Interviewer: The target is a resolvase/invertase-type recombinase catalytic domain-containing protein from Paenibacillus.

Target sequence: MIMGIRIKASGDFIDLLALNMVGGQVTEGKHPRFAFRSDIQRNRYNEIRKRLKGGESLESIARSDTKA

Starting nanobody, numbered sequentially: QVQLVESGGGLVQAGGSLRLSCAASGRTSSILAFGWFRQAPGKERDIVAAITAIGGRTYYADSVKGRFTISRDNAKNTVYLQMNSLKPEDTAVYYCNALEINPRNGRVEESWGQGTQVTVSS

Predicted structure:
């Protein structure tokens, strides 16, 4: 298990989609968390979720970003 | 893996209604959420609506709020998109999407259907 950054999980579709796009993980257990390998990956997650909520398309985001 | 099959598309006059269905099969127990996306000619694929697997929380793009309703039938592993007050700008291929957790590595993975055409004539 790699030491990493964990934040409160979300069940919302946009947040899960953003997690998928950066390659983040969901931890096992009774209280799952979103897990990232680095601050860079976590920051990309936050940026992508904001862009999706702002109406930017999947393809536009994929062209400007890459998954970790 | 999950397989998704959309149905219910077709040609309809403006102001009309259609109901799309998305049937999920395969390993469906790890599905976290479903979404409907659409892609109009010459445009990129955009989210339309989504619903969580647990709790039934919904999301709608501003352009469809009040006109479209997403719903689920858990017993059938089927998600529906009720589209009312259709406009020509709703013309697109509509895709079903599912987000699921991969139990091997904890990553969120996505599955896509093949799409169903919706054409709204004036």
């Amino acid at each position: 298990m790699i030491m990493g950054i964990r934040i409160k999980a979300s069940g919302d579709f946009i947040d899960l989609l953003a997690l998928n796009m950066v390659g983040g993980q969901v931890t096992e257990g009774k209280h799952p968390r979103f897990a990232f390998r680095s601050d860079i990956q976590r920051n990309r997650y936050n940026e992508i979720r904001k862009r999706l909520k702002g109406g930017e398309s999947l393809e536009s985001i994929a062209r400007s970003d890459t998954k970790a | 893996q999950v397989q998704l099959v959309e149905s219910g598309g077709g040609l309809v006059q403006a102001g009309g209604s259609l109901r799309l269905s998305c049937a999920a099969s395969g390993r469906t127990s790890s599905i976290l959420a479903f979404g409907w996306f659409r892609q109009a000619p010459g445009k990129e694929r955009d989210i339309v609506a989504a619903i969580t697997a647990i709790g039934g929380r919904t999301y709608y793009a501003d352009s469809v709020k009040g006109r479209f309703t997403i719903s689920r039938d858990n017993a059938k592993n089927t998600v529906y998109l009720q589209m009312n007050s259709l406009k020509p700008e709703d013309t697109a291929v509509y895709y079903c999407n599912a987000l699921e957790i991969n139990p091997r590595n904890g990553r969120v993975e996505e599955s896509w259907g093949q799409g169903t055409q919706v054409t709204v004539s004036s």

Designer: Every structure and binding effect here, however plausible, is computed rather than measured.

Interviewer: The binder's Tyr59, in CDR2, rests against target Ile14. Does Tyr59→Gly improve affinity?

Designer: No, predicted affinity drops, and no reliable pose emerges. Glycine probably leaves Ile14 uncovered and loosens the strand.

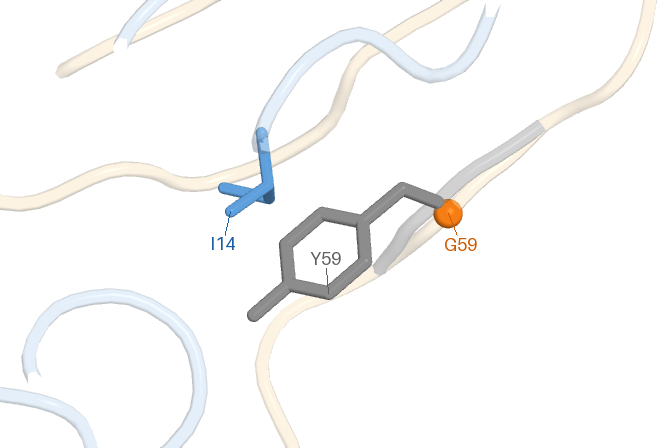
Tyr59→Gly overlaid on the earlier pose near target Ile14, with the old side chain gray, the new orange and target residues blue. Dashes in these pictures mark polar contacts in a single prediction; the text follows the consensus of the predictions, so the two can differ.

Interviewer: Binder Ala33 touches target Phe13, and binder Arg57 forms a salt bridge with target Asp12. Would you keep Ala33→Ser + Arg57→Leu?

Designer: Drop it; predicted binding suffers. The complex cannot be placed with confidence. Losing the salt bridge or putting a hydroxyl beside Phe13 could each be responsible.

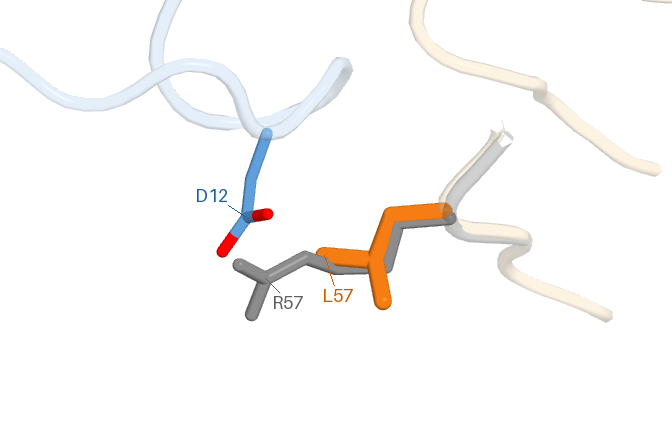
Arg57→Leu overlaid on the earlier pose near target Asp12.

Interviewer: Leu99, in CDR3, lies against the target's helical Phe13, Leu16 and Leu17. What is the expected effect of Leu99→Trp?

Designer: It is expected to diminish binding, again without a trustworthy pose. Tryptophan may be too bulky for this hydrophobic patch.

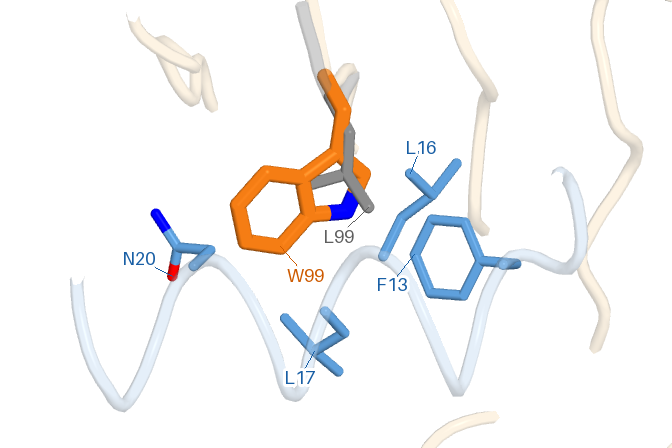
Leu99→Trp overlaid on the earlier pose near target Phe13, Leu16, Leu17 and Asn20.

Interviewer: Binder Phe34 grazes target Phe13, while binder Arg107 contacts target Gln25 near the target's positive Arg37. Does Phe34→Tyr + Arg107→Gln improve affinity?

Designer: No, predicted affinity is steady, so the starting design stays. Tyr34 remains marginal, while Gln107 keeps the Gln25 contact and hydrogen-bonds to the target's Gly23 backbone. Relieving the charge repulsion apparently isn't enough.

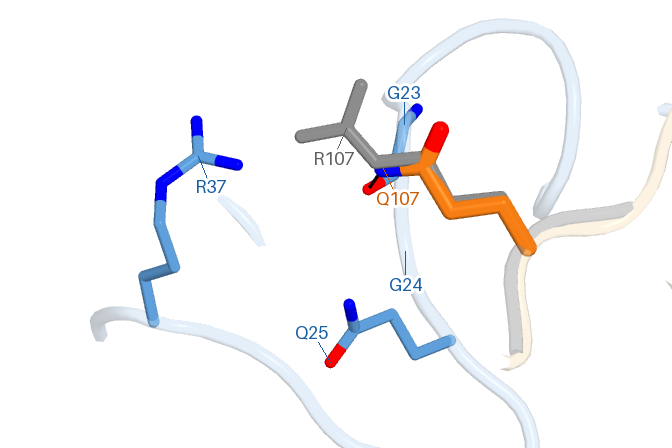
Arg107→Gln with target Gly23, Gly24, Gln25 and Arg37.

Interviewer: Binder Gly55 has no lasting target contact, and Arg107 still lies by Gln25. Keep or drop Gly55→Asn + Arg107→Leu?

Designer: Keep it; predicted binding improves, making this the running best. Leu107 contacts Gln25 without the repulsion, and Asn55 has no steady partner. Nearby, binder Thr52 gains packing and a backbone hydrogen bond at target Gly11, and Arg57 leans on Asp12. CDR2 may be better seated, but neither edit can be credited alone.

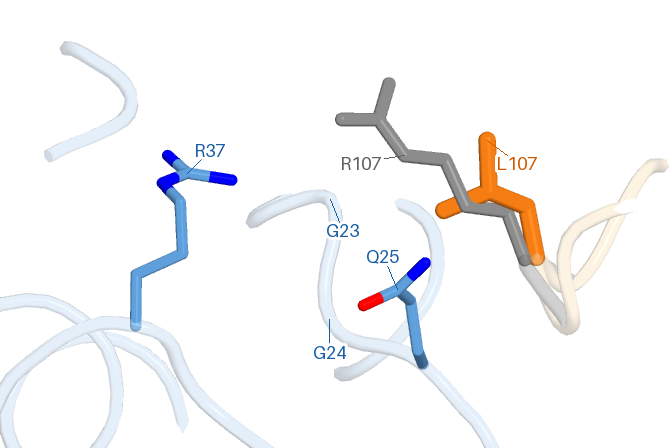
Arg107→Leu with target Gly23, Gly24, Gln25 and Arg37.

Interviewer: Gly106, in CDR3, hydrogen-bonds backbone to backbone with target Val26. What should Gly106→Arg do?

Designer: It is expected to enhance binding greatly, and becomes the running best. Arg106 retains that bond, adds hydrogen bonds to the backbone of target Val26 and Thr27, and lies against target Ile2, Gln25 and Glu28. Binder Val108 also reaches target Leu19, though Arg57 loses its packing against Asp12. A long side chain rich in hydrogen-bond donors likely suits this loop's exposed carbonyls.

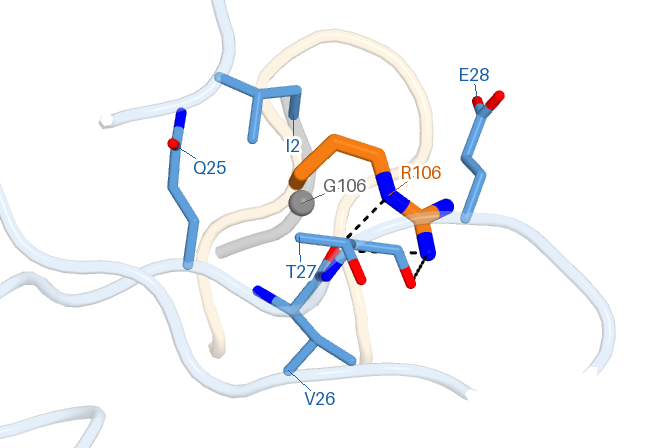
Gly106→Arg with target Ile2, Gln25, Val26, Thr27 and Glu28.

Interviewer: Binder Leu107 now only skims target Gly23, Gly24 and Gln25. Does Leu107→Phe improve affinity?

Designer: No, predicted affinity holds steady, so leucine stays. The ring settles against Gly23 and Gln25, but Thr52 loses its hydrogen bond to Gly11. The changes may offset each other.

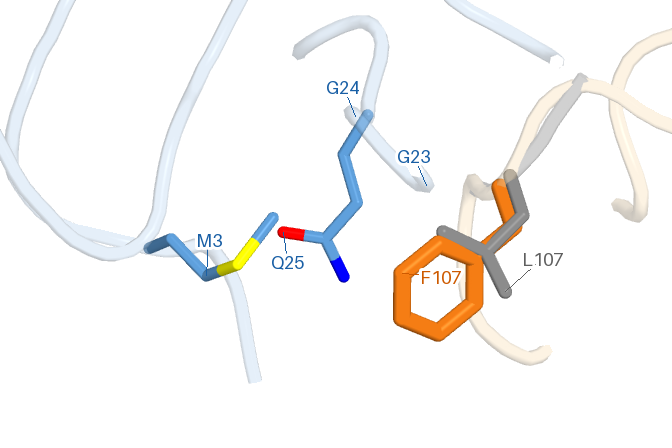
Leu107→Phe with target Met3, Gly23, Gly24 and Gln25.

Interviewer: Phe34, in CDR1, hardly reaches target Phe13. Would you keep Phe34→Ile?

Designer: Either way; predicted binding doesn't shift, and the running best stands. Ile34 makes no stable contact, although binder Leu99 meets target Asn20 and Val108 pairs backbones with target Gly24. Position 34 seems peripheral to binding.

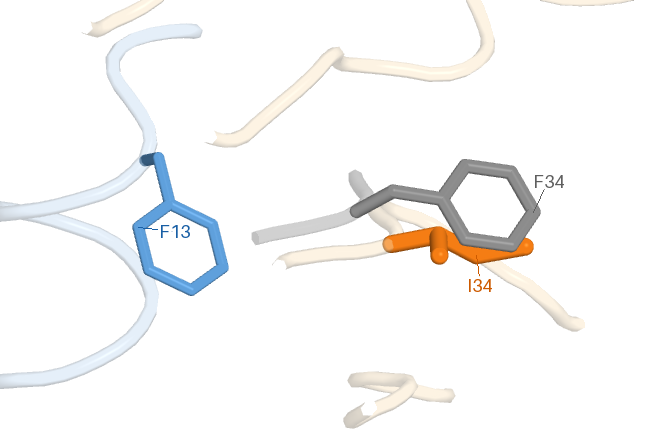
Phe34→Ile with target Phe13.

Interviewer: Ala50, in CDR2, sits against target Phe13. What do you expect from Ala50→Ser?

Designer: Essentially no effect on predicted binding, so alanine stays. Serine touches the same ring, and its hydroxyl finds no target partner.

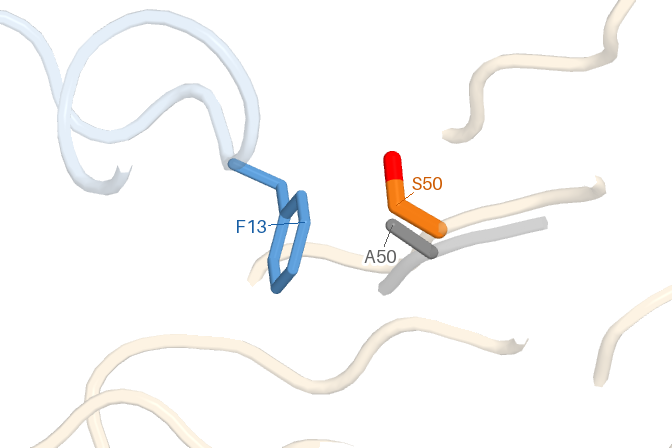
Ala50→Ser with target Phe13.

Interviewer: Glu110, in CDR3, brushes target Leu17 and Asn20. Does Glu110→Gln improve affinity?

Designer: Yes, predicted affinity improves, giving a new running best. Gln110 nestles against both and hydrogen-bonds to Asn20, while Val108 loses Leu19. A neutral amide is probably easier than a carboxylate to bury beside leucine.

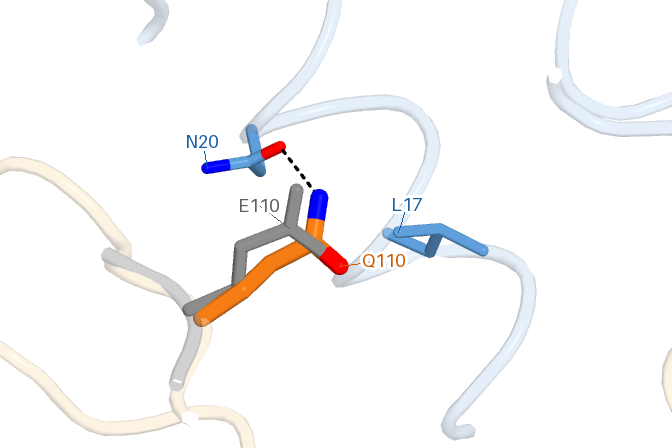
Glu110→Gln with target Leu17 and Asn20.

Interviewer: Binder Thr52 touches target Gly11 and bonds to its backbone, while binder Pro103 just grazes target Glu28. Keep or drop Thr52→Ser + Pro103→Ser?

Designer: Keep it as the running best; predicted binding improves. Ser52 preserves the hydrogen bond, binder Ile54 takes over the packing against Gly11, and Asn55 now hydrogen-bonds to target Asp12. Ser103 remains marginal. Removing a methyl may let CDR2 settle closer, but the edits' contributions can't be separated.

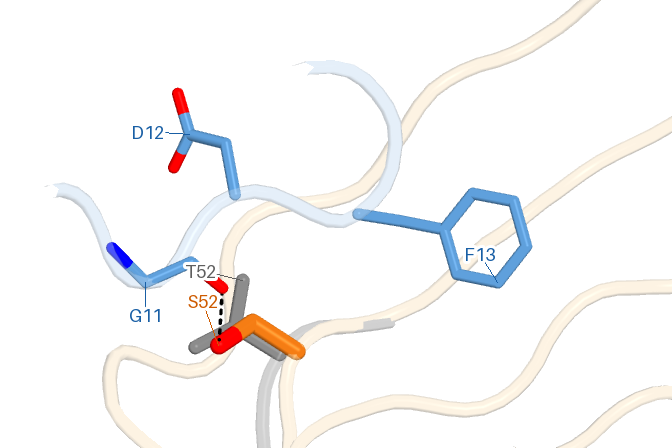
Thr52→Ser with target Gly11, Asp12 and Phe13.

Interviewer: Binder Val108 rests on target Asn20 and hydrogen-bonds to it through its own backbone. What is expected of Val108→Ala?

Designer: It is expected to diminish binding, so valine stays. Both contacts survive, leaving the loss without a clear explanation. Alanine may cover less surface or brace the loop less well.

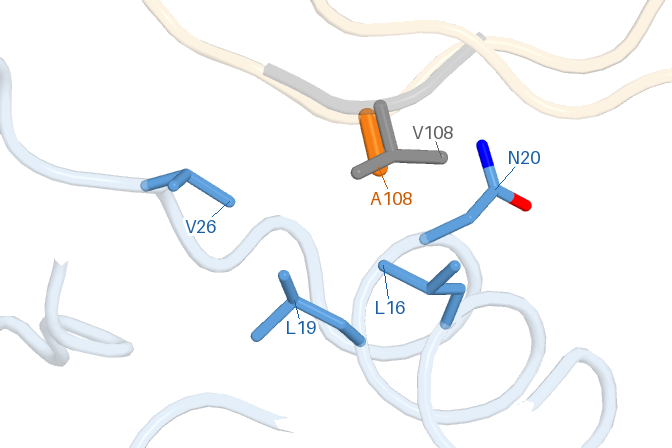
Val108→Ala with target Leu16, Leu19, Asn20 and Val26.

Interviewer: Binder Ile101 lies against target Val26. Does Ile101→Leu improve affinity?

Designer: No, predicted affinity is steady, and isoleucine stays. Leucine makes the same contact, so either branched shape seems adequate.

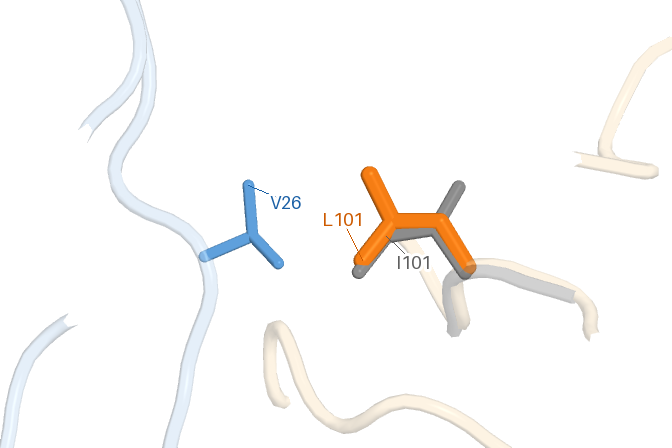
Ile101→Leu with target Val26.

Interviewer: Back to binder Ala50, beside target Phe13. Would you keep Ala50→Asp?

Designer: Either way; predicted binding doesn't move, so the running best is unchanged. Asp50 still touches Phe13, while binder Tyr59 trades its Ile14 contact for a hydrogen bond to target Asp12. That rearrangement may help accommodate the charge.

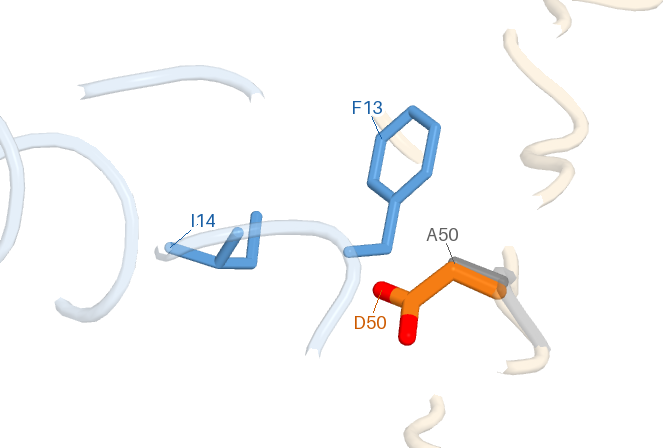
Ala50→Asp with target Phe13 and Ile14.

Interviewer: Ala33, in CDR1, also contacts target Phe13. What effect should Ala33→Leu have?

Designer: It is expected to diminish binding sharply, and is dropped. Leu33 touches both Phe13 and target Leu16, but binder Asn97 loses Phe13 and binder Glu44 no longer rests on target Ser57. The extra bulk probably pushes the helix out of place.

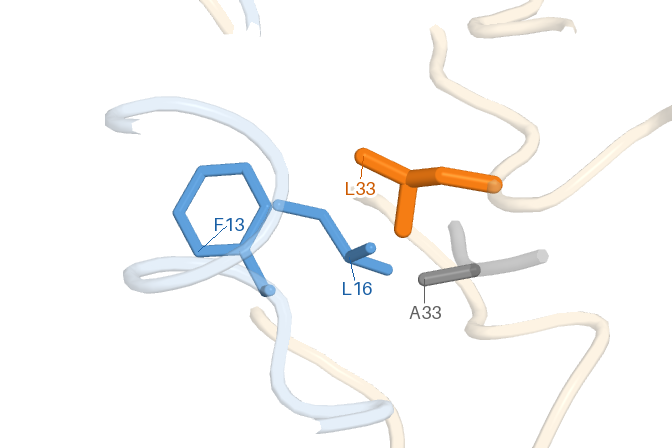
Ala33→Leu with target Phe13 and Leu16.

Interviewer: Binder Leu32 touches target Leu16, and Leu99 covers Phe13, Leu16 and Leu17. Does Leu32→Ile + Leu99→Tyr improve affinity?

Designer: No, predicted affinity drops steeply, so neither is kept. Both retain their contacts, and Tyr99 adds Asn20. In the framework, Glu44 lets go of Ser57 while Asp46 engages target Ser57 and Leu58, suggesting a shifted pose. Given the tryptophan result, I suspect the large ring at 99, though Ile32 may contribute.

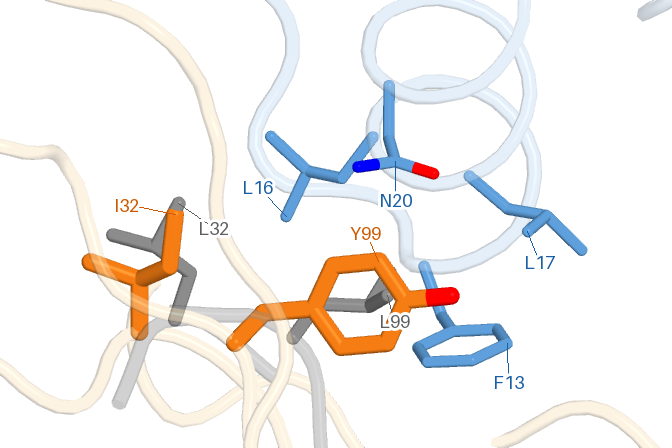
Leu99→Tyr + Leu32→Ile with target Phe13, Leu16, Leu17 and Asn20.

Interviewer: Which design is best overall?

Designer: The one carrying Thr52→Ser + Gly55→Asn + Pro103→Ser + Gly106→Arg + Leu107 in place of arginine + Glu110→Gln. It is predicted to bind far better than the start, with a confidently modelled interface.

Final sequence: QVQLVESGGGLVQAGGSLRLSCAASGRTSSILAFGWFRQAPGKERDIVAAISAINGRTYYADSVKGRFTISRDNAKNTVYLQMNSLKPEDTAVYYCNALEINSRNRLVEQSWGQGTQVTVSS

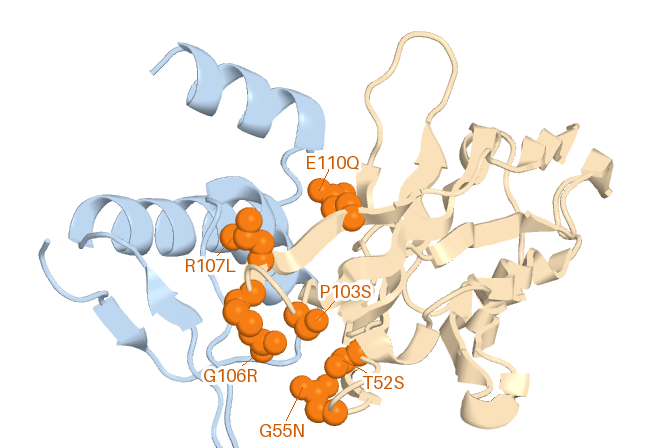
The final complex, with the target pale blue, the binder pale orange and side chains differing from the start as orange spheres.

Interviewer: What does this target want from a binder?

Designer: The predictions favor a snug, largely hydrophobic seat for target Phe13 and its helix, with a small residue at binder position 33, leucine at 99 and tyrosine at 59, supported by Phe37 and Ile47. Framework Phe37 and Trp112 cover target Leu58, and Glu44 pairs with target Arg63.

Around that seat, they favor hydrogen bonding: Arg106 along the target's Val26 and Thr27 backbone, neutral Gln110 at target Asn20, and Ser52, Asn55 and Arg57 at target Gly11 and Asp12, although those three were never changed singly. Valine is preferred to alanine at 108, and either isoleucine or leucine serves at 101. Binder positions 34, 50 and 107 tolerate some variety.

They disfavor bulk at 33, large aromatics at 99 and glycine at 59. Added contacts beside Phe13 seem to be a poor trade when they disturb the rest of the interface.